Exposed hydrophobic side chains lying among acidic and polar groups pose a chemical problem: a binder must cover the former without leaving the latter buried and unpaired. The site studied on the Flavobacteriaceae copper resistance protein NlpE presented this mixture across strands, helices and loops. The structures were modeled, and every binding effect drawn from them is a prediction rather than a measurement.

Target sequence: MKKLIILCLLLNGLTSCAQDLKCADFKNGTFMTPGNSNFPYQGTIIRKNGKQIEWSTQSSDTTQINIKYLDDCNYVLTYDTELNELDELEKLINDSGGMRVKVLEIKGDTLFYNGLLQNDTLRFEQPGLMIKVN

Starting antibody Fv: VH: QVQLVESGGGVVQPGRSLRLSCAASGFKISDHIMHWVRQAPGKGLEWVAVMNLQGDSTDYVDSVKGRFTISRDNSKNTLYLQMNRLRAEDTAVYYCARETQMKLLPPGSGYLQTIDVWGQGTTVTVSS VL: DIQMTQSPSSLSASVGDRVTITCRASQGIQIYLGWYQQKPGKAPKRLIYAGIVLHSGVPSRFSGSGSGTEFTLTISSVQPEDFVTYYCLQTYNDRWTFGGGTKVEIK

Modelled complex:
């Protein structure tokens, strides 16, 4: 046990990823999302000081997002209106109070979450993941 | 202005081939996932084929799989549908359709697909 | 493949009537549903996406509702130009399927 722990830390010492990350470790940094059947493009996410900038391999256009943390593992995302002209779906999301994100678990460098869009007339859940790169 | 214009339709006998073209203007065809949709006379819309953004993955409705091939030429900004071994049931108006992604919030994995641009259609009639 | 059952296949209405068209999916598709309008001899036009979001420039008499397996397109007060055909489209997976269509006819 001790030898394996020491070897694991030495092999992973440069990444510091030998232990599982915590929700707070996903509040700032660079992250990536893999494509899936509904969106086959890889995404890049940069978080800093309650702001999120993201883009995908589909387009170099960036999306500006505000993050309101309820705690480290629960937060609300809204589209920034000062830098973006919002489309109808983005307006609906903001008018509904934003996408509510709950971290479900963290495995290694990967955060698994559920996004919830809800108002009086709809409920939409969007599970997903993101991987810490830096 | 964004536009899709189909061509290459016509009247052909069963067993013959046709190649449909869809010329895109106002955007780069390689920047979007592209579809073919058809509508038989007096019938509803039927999805036919899709090509992914990279152009290296395709899928087809079962009734045309193995007979139809979707392709594109980025230098000509044109999508194609090669239709081989045509049958009477392939008689339809064929539409080229551009997919766009309506971004859902985040992180980056929540997009809704929709068709935002349709071509005018080109008619294929398969009759003896 | 996901089957989309659209009903009714046709209906008759007078100008000013409220019209309701439904689509039912054979499995849950969340909000991955669009509504399209097609005039005779023309290509379809997008009305609604995400089940409920009205596309820019579409008249406010059109509305969408539903999520999961059952979706509704409503025209609150049918106008003369609305007597055309409507289709739903699921985009939950890569193999898209349209509903069978609903022709709205003048009574």
């Amino acid at each position: 046990m001790k030898k394996l722990i020491i070897l694991c830390l030495l092999l992973n010492g440069l990444t510091s990823c030998a232990q599982d990350l915590k929700c707070a470790d996903f509040k700032n940094g660079t992250f990536m999302t893999p494509g899936n059947s509904n969106f086959p493009y890889q995404g890049t996410i940069i978080r800093k000081n309650g702001k999120q900038i993201e883009w995908s391999t589909q387009s170099s256009d960036t999306t500006q997002i505000n993050i309101k943390y309820l705690d480290d593992c629960n937060y609300v995302l809204t589209y920034d209106t000062e830098l973006n002209e919002l489309d109808e779906l983005e307006k609906l999301i903001n008018d509904s109070g934003g996408m509510r994100v709950k971290v479900l678990e963290i495995k290694g460098d990967t955060l698994f979450y559920n996004g919830l869009l809800q108002n009086d007339t709809l409920r939409f859940e969007q599970p997903g993941l993101m991987i810490k790169v830096n | 202005q964004v536009q899709l214009v189909e061509s290459g339709g016509g009247v052909v006998q069963p067993g013959r081939s046709l190649r449909l073209s869809c010329a895109a203007s106002g955007f780069k065809i390689s920047d979007h996932i592209m579809h073919w949709v058809r509508q038989a006379p007096g019938k509803g819309l039927e999805w036919v084929a899709v090509m992914n953004l990279q152009g290296d993955s395709t899928d087809y409705v079962d009734s045309v799989k193995g007979r139809f091939t979707i392709s594109r030429d980025n230098s000509k900004n044109t999508l194609y549908l090669q239709m081989n071994r045509l049958r009477a049931e392939d008689t339809a108006v064929y539409y080229c359709a551009r997919e766009t992604q309506m971004k859902l919030l985040p992180p980056g994995s929540g997009y809704l697909q929709t068709i935002d641009v349709w071509g005018q259609g080109t008619t294929v009639t398969v009759s003896s | 493949d996901i089957q989309m059952t659209q009903s009714p296949s046709s209906l008759s209405a007078s100008v000013g009537d409220r019209v309701t068209i439904t689509c039912r999916a054979s499995q849950g598709i969340q909000i991955y549903l669009g509504w399209y309008q097609q005039k005779p001899g023309k290509a379809p036009k997008r009305l609604i996406y995400a089940g409920i979001v009205l596309h820019s420039g579409v008249p406010s008499r059109f509305s969408g509702s539903g999520s999961g397996t059952e979706f509704t397109l409503t025209i609150s007060s049918v106008q003369p130009e609305d007597f055309v055909t409507y289709y739903c489209l699921q985009t939950y997976n890569d193999r898209w399927t349209f509903g069978g269509g609903t022709k709205v006819e003048i009574k």

Binder residues are marked HC (heavy chain) or LC (light chain) and numbered sequentially along each chain. Unmarked residues belong to the target.

## Trial 1: LC 53 and 54

LC Val53→Ile and LC Leu54→Asn altered CDR-L2, where the valine packed against helical Glu88 and Leu89 and the leucine grazed Glu88. Predicted affinity was lower. No reliable pose emerged, leaving the cause unresolved.

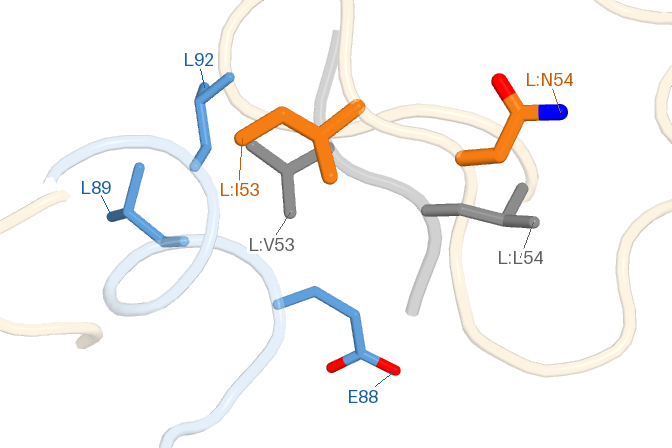
LC Val53→Ile and LC Leu54→Asn beside Glu88 and Leu89, with old side chains gray, new ones orange and target residues blue. The close-ups each come from a single predicted structure, whose polar contacts are dashed; the text goes by what most predictions agree on, which may be fewer bonds.

## Trial 2: HC 33 and 103

HC Ile33→Val changed a residue without steady contacts, while HC Lys103→Ala removed a salt bridge to Glu54. Predicted affinity scarcely moved, and the starting sequence remained the working design. The alanine only brushed Tyr79, suggesting that the bridge was dispensable.

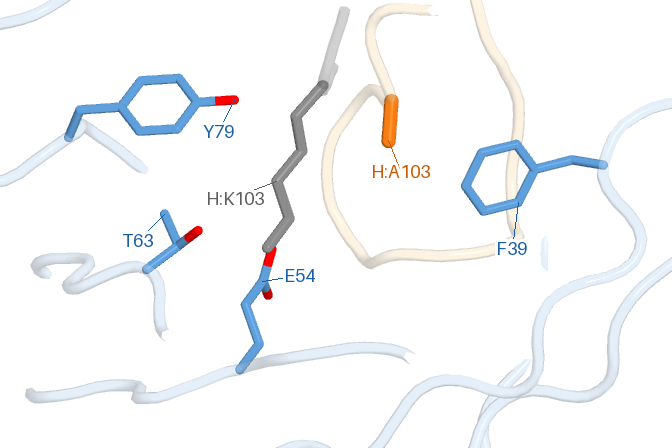
HC Lys103→Ala with Glu54 and Tyr79.

## Trial 3: HC 33, 105 and 113

HC Ile33→Val was combined with HC Leu105→Pro and HC Gln113→Tyr. The leucine lay against Leu77, Tyr79, Ile93 and Met99; the glutamine skimmed Asn38. Expected affinity was about the same. Proline retained Tyr79 and Ile93 while neighboring HC Pro106 picked up Met99, perhaps compensating.

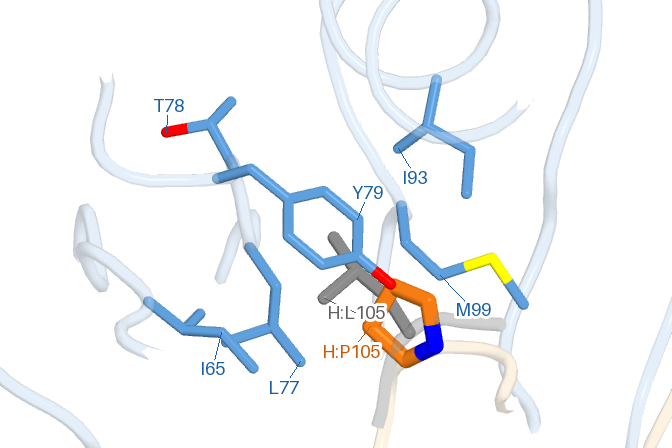
HC Leu105→Pro among Leu77, Tyr79, Ile93 and Met99.

## Trial 4: HC 107 and LC 53

HC Pro107→Trp was paired with LC Val53→Glu, again replacing the contact with Glu88 and Leu89. The proline touched Ile45, Tyr113 and Met130, and its backbone hydrogen-bonded to Tyr113. The pair was expected to reduce affinity. Without a dependable pose, repulsion from Glu88 and crowding by tryptophan remained conjectures.

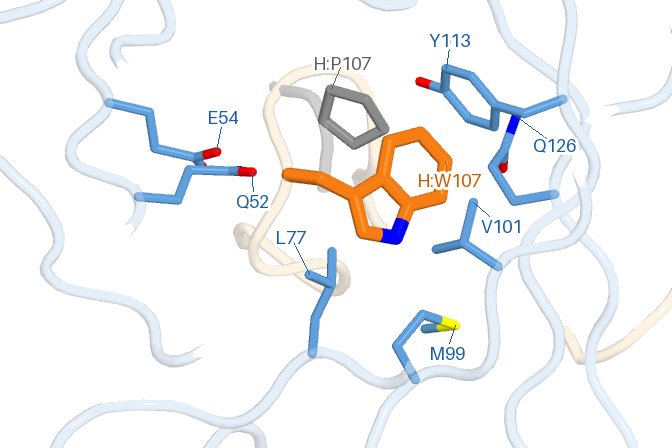
HC Pro107→Trp near Glu54 and Tyr113.

## Trial 5: HC 104 and 107

HC Leu104→Tyr replaced a residue resting on Leu89 and Phe124, and HC Pro107→Tyr revisited the position beside Tyr113. Predicted affinity held level. In a shifted pose, HC Tyr104 hydrogen-bonded to Thr33, and HC Tyr107 packed against Leu77, Tyr113 and Met130. These gains may have offset losses, including the hydrogen bond from HC Ser109 to Tyr113.

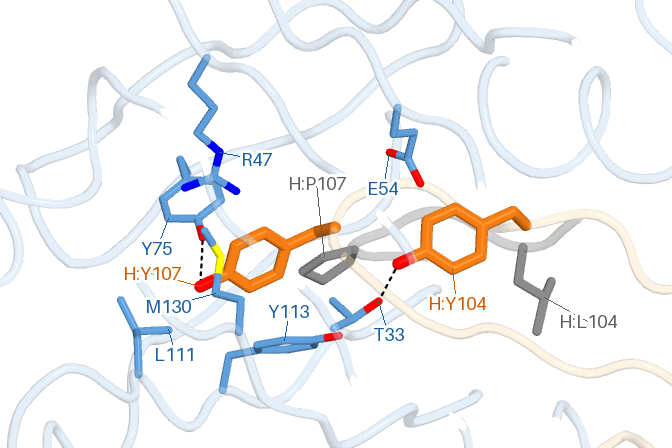
HC Leu104→Tyr and HC Pro107→Tyr with Thr33, Tyr113 and Met130.

## Trial 6: LC 50 and 92

LC Ala50→Tyr and LC Tyr92→Asp changed residues that lacked persistent contacts. Little difference in affinity was predicted. The pose moved, and LC Tyr50 met Leu89 as HC Leu104 left it, apparently exchanging one hydrophobic contact for another.

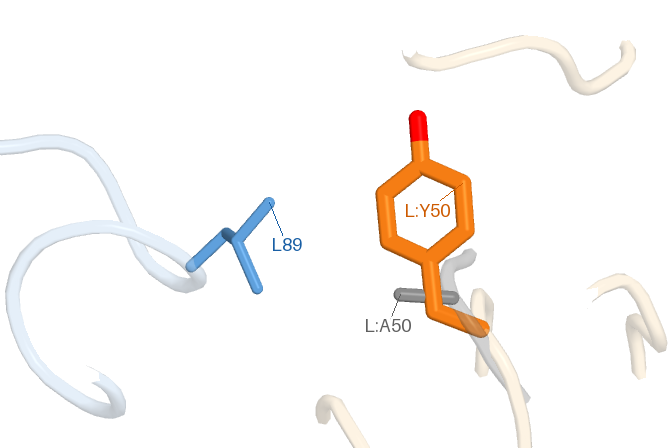
LC Ala50→Tyr beside Leu89.

## Trial 7: HC 109, LC 32 and 53

HC Ser109→Arg, LC Tyr32→Trp and LC Val53→Ala replaced residues that engaged Tyr113, Phe124 and the Glu88 helix, respectively. Predicted affinity fell. The pose was too uncertain to interpret, although every such failure so far had involved replacing LC Val53.

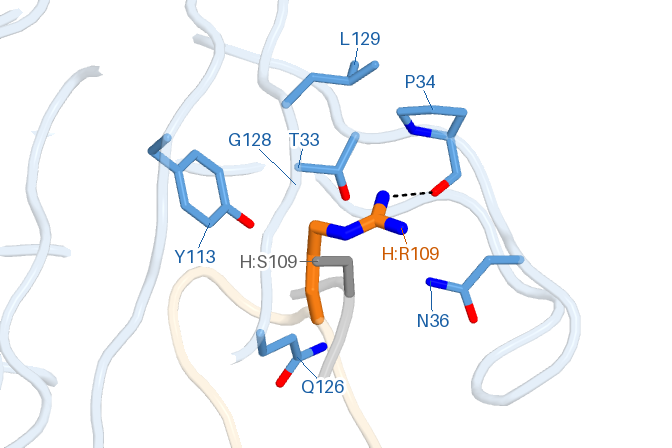
HC Ser109→Arg near Tyr113 and Gln126.

## Trial 8: HC 54 and 107, LC 32

HC Gln54→Gly, at a position without stable contacts, accompanied HC Pro107→Phe and LC Tyr32→Leu. The proline had faced Ile45, Tyr113 and Met130, and the tyrosine Phe124. The combination was expected to enhance affinity and became the working design.

HC Phe107 kept the backbone bond to Tyr113 while spreading across Thr33, Phe39, Gly43, Glu54, Trp55 and Ser56. LC Leu32 still touched Phe124. The broad, flat ring plausibly covered the strands better, although no mutation was tested alone.

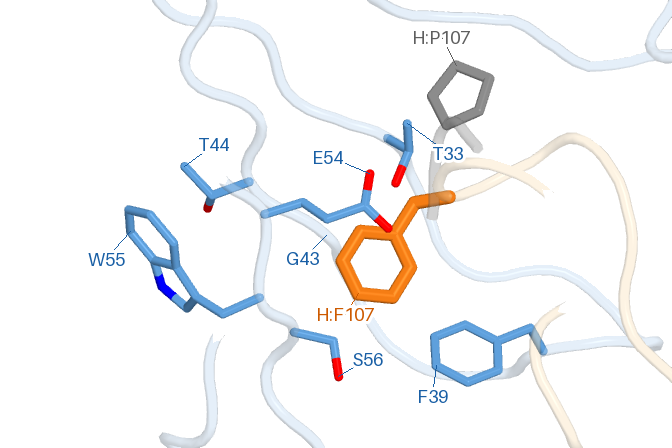
HC Pro107→Phe among Thr33, Phe39, Glu54 and Trp55.

## Trial 9: HC 107 and 110

HC Phe107→Leu exchanged that ring for a branched side chain, and HC Gly110→Asn enlarged a residue grazing Phe124 and Gln126. Predicted affinity was lower. The pose shifted: leucine lay against Leu77, Val101 and Tyr113, and asparagine hydrogen-bonded to Gln126. Lost hydrogen bonds to Tyr41 and Glu125 may have outweighed these gains.

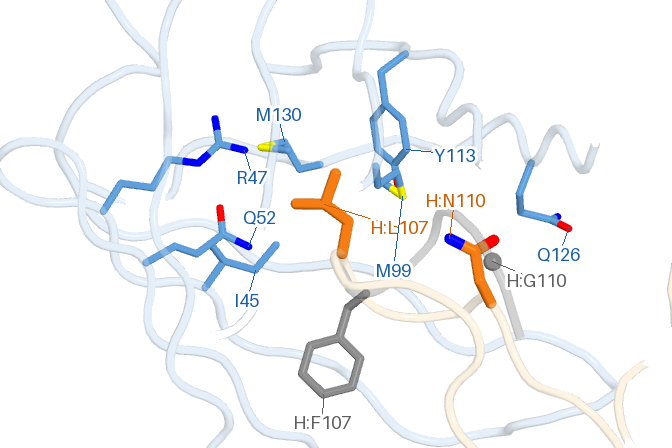
HC Phe107→Leu and HC Gly110→Asn with Tyr113 and Gln126.

## Trial 10: HC 105 and LC 52

HC Leu105→Pro returned alongside LC Ile52→Val. The leucine now touched only Met99, while the isoleucine contacted Leu92 and Leu122. Predicted affinity was much higher, and both mutations entered the working design.

Proline reached Tyr79 as well as Met99, and valine preserved its predecessor's contacts. HC Leu112 gained Phe124, HC Lys103 traded its salt bridge for packing on Phe39, and the backbone bond of HC Phe107 moved to Glu54. Proline may have stiffened CDR-H3 favorably, but given the neutral result of trial 3, the gain could reflect the new background or the valine.

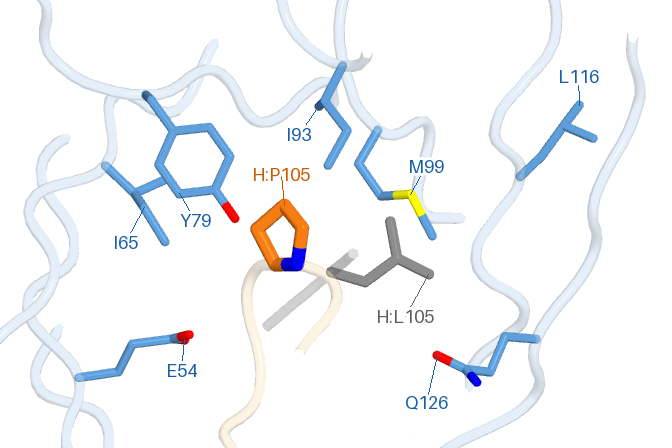
HC Leu105→Pro with Tyr79 and Met99.

## Trial 11: HC 101 and 113

HC Gln101→Val and HC Gln113→Tyr both concerned loop residue Asn38, which the first glutamine packed against and the second brushed. A large reduction in affinity was predicted. Valine lost contact, while tyrosine packed against and hydrogen-bonded to Asn38. That new bond apparently could not replace the original glutamine arrangement.

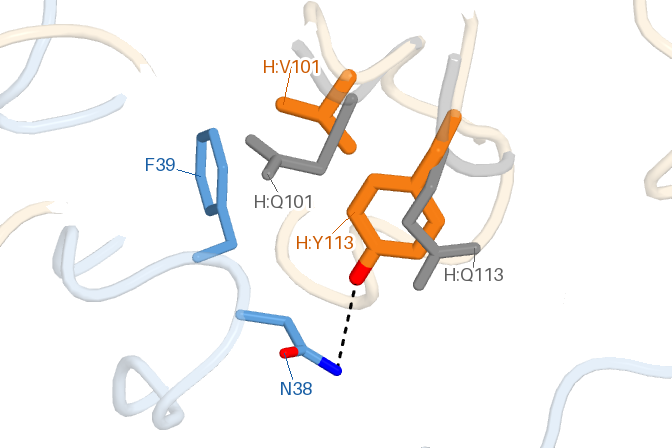
HC Gln101→Val and HC Gln113→Tyr near Asn38 and Phe39.

## Trial 12: HC 32 and LC 32

HC His32→Tyr altered a residue with no regular target partner, and LC Leu32→Gln one that rested on Phe124. Expected affinity declined. HC Tyr32 remained unengaged and the glutamine barely reached Phe124, suggesting that a polar amide suited this aromatic surface poorly.

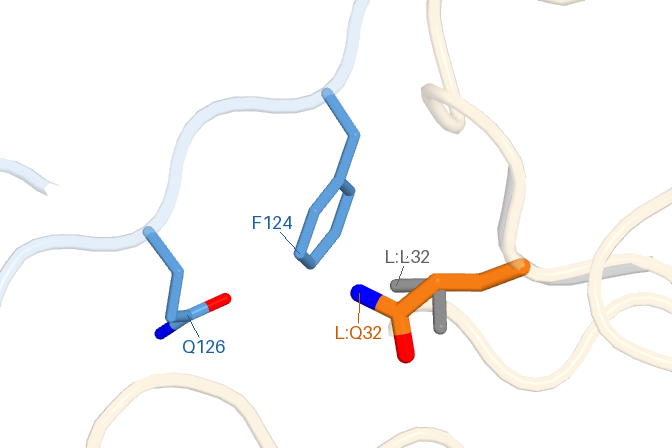
LC Leu32→Gln beside Phe124 and Gln126.

## Trial 13: HC 33 and 113

HC Ile33→Val and HC Gln113→Tyr were combined again; both original residues now grazed Asn38, and the isoleucine also Ser37. The pair was expected to reduce affinity. Valine lost its marginal contacts and tyrosine stayed peripheral, changes too small to explain the result.

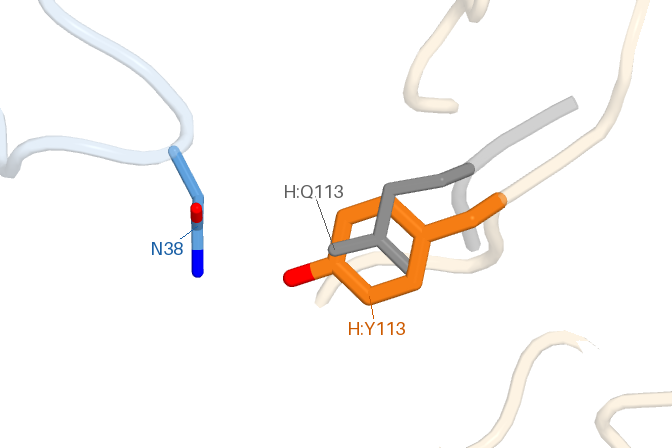
HC Gln113→Tyr beside Asn38.

## Trial 14: HC 57 and 101

HC Ser57→Lys, at a position lacking steady contacts, joined HC Gln101→Val, which replaced the glutamine against Asn38. Predicted affinity dropped. Neither new residue engaged the target. As in trial 11, valine was probably too short to reach the loop.

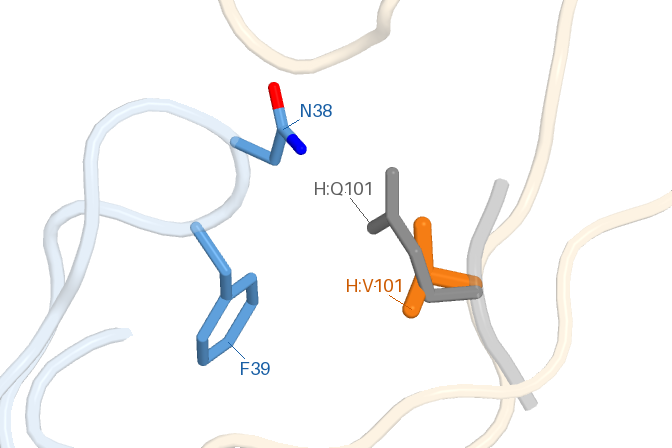
HC Gln101→Val near Asn38 and Phe39.

## Trial 15: HC 53 and 110, LC 32

HC Leu53→Met, HC Gly110→Pro and LC Leu32→Ala replaced, respectively, a contact with Pro40, an unengaged glycine and a contact with Phe124. Predicted affinity was essentially unchanged, so the working design stood. In a shifted pose, methionine spanned Phe39, Pro40 and Tyr41, while alanine lost Phe124. Wider loop coverage may have balanced that loss.

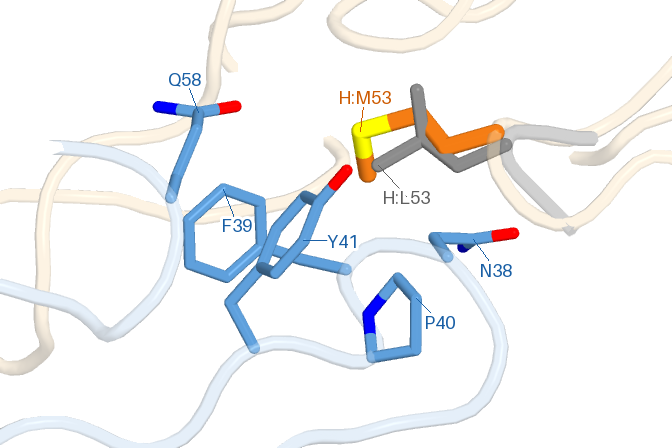
HC Leu53→Met with Phe39, Pro40 and Tyr41, the old binder overlaid on the new pose.

## Trial 16: HC 106 and 112

HC Pro106→Tyr replaced a residue against Leu77, and HC Leu112→Lys one against Leu89 and Phe124. Predicted affinity was far lower. Tyrosine made extensive contacts, including hydrogen bonds to Glu54 and Tyr75, but lysine left the hydrophobic pair for Asn38. Lost nonpolar packing, reduced loop rigidity or both could have been responsible.

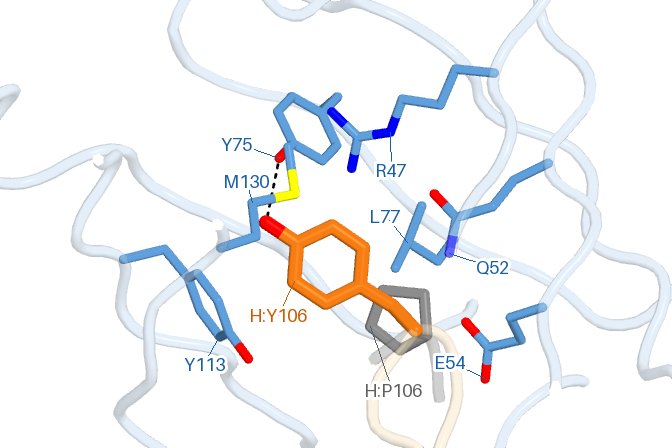
HC Pro106→Tyr among Glu54, Tyr75 and Leu77.

## What the target favored

The best design came from trial 10 and carried HC Gln54→Gly, HC Leu105→Pro, HC Pro107→Phe, LC Tyr32→Leu and LC Ile52→Val. Its predicted affinity was far above the start, with an interface modeled at moderate confidence.

Final design: VH: QVQLVESGGGVVQPGRSLRLSCAASGFKISDHIMHWVRQAPGKGLEWVAVMNLGGDSTDYVDSVKGRFTISRDNSKNTLYLQMNRLRAEDTAVYYCARETQMKLPPFGSGYLQTIDVWGQGTTVTVSS VL: DIQMTQSPSSLSASVGDRVTITCRASQGIQILLGWYQQKPGKAPKRLIYAGVVLHSGVPSRFSGSGSGTEFTLTISSVQPEDFVTYYCLQTYNDRWTFGGGTKVEIK

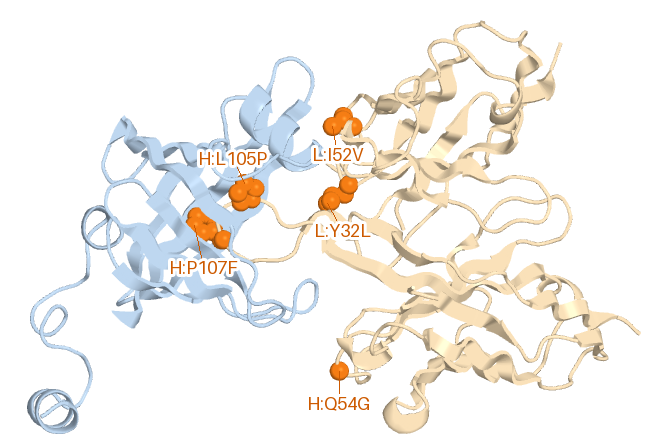
The final complex, with the target pale blue, the binder pale orange and mutated side chains as orange spheres.

The predictions favored nonpolar CDR-H3 side chains over the hydrophobic strands and helix: HC Leu104 and HC Leu112 against Leu89 and Phe124, HC Pro105 against Tyr79 and Met99, and HC Pro106 against Leu77. Phenylalanine was the favored residue at HC 107, although its clearest final contact was a backbone bond to Glu54. Aliphatic LC Ile31 and LC Leu32 covered Phe124, LC Val52 met Leu92 and Leu122, and LC Val53 met Glu88 and Leu89. At the polar edge, the models favored the longer HC Gln101 beside Asn38, while a salt bridge to Glu54 appeared unnecessary.

With the caveat that mutations always came in groups, the predictions argued against replacing LC Val53, shortening HC Gln101, placing polar or charged side chains against Phe124, and adding bulk merely to multiply contacts.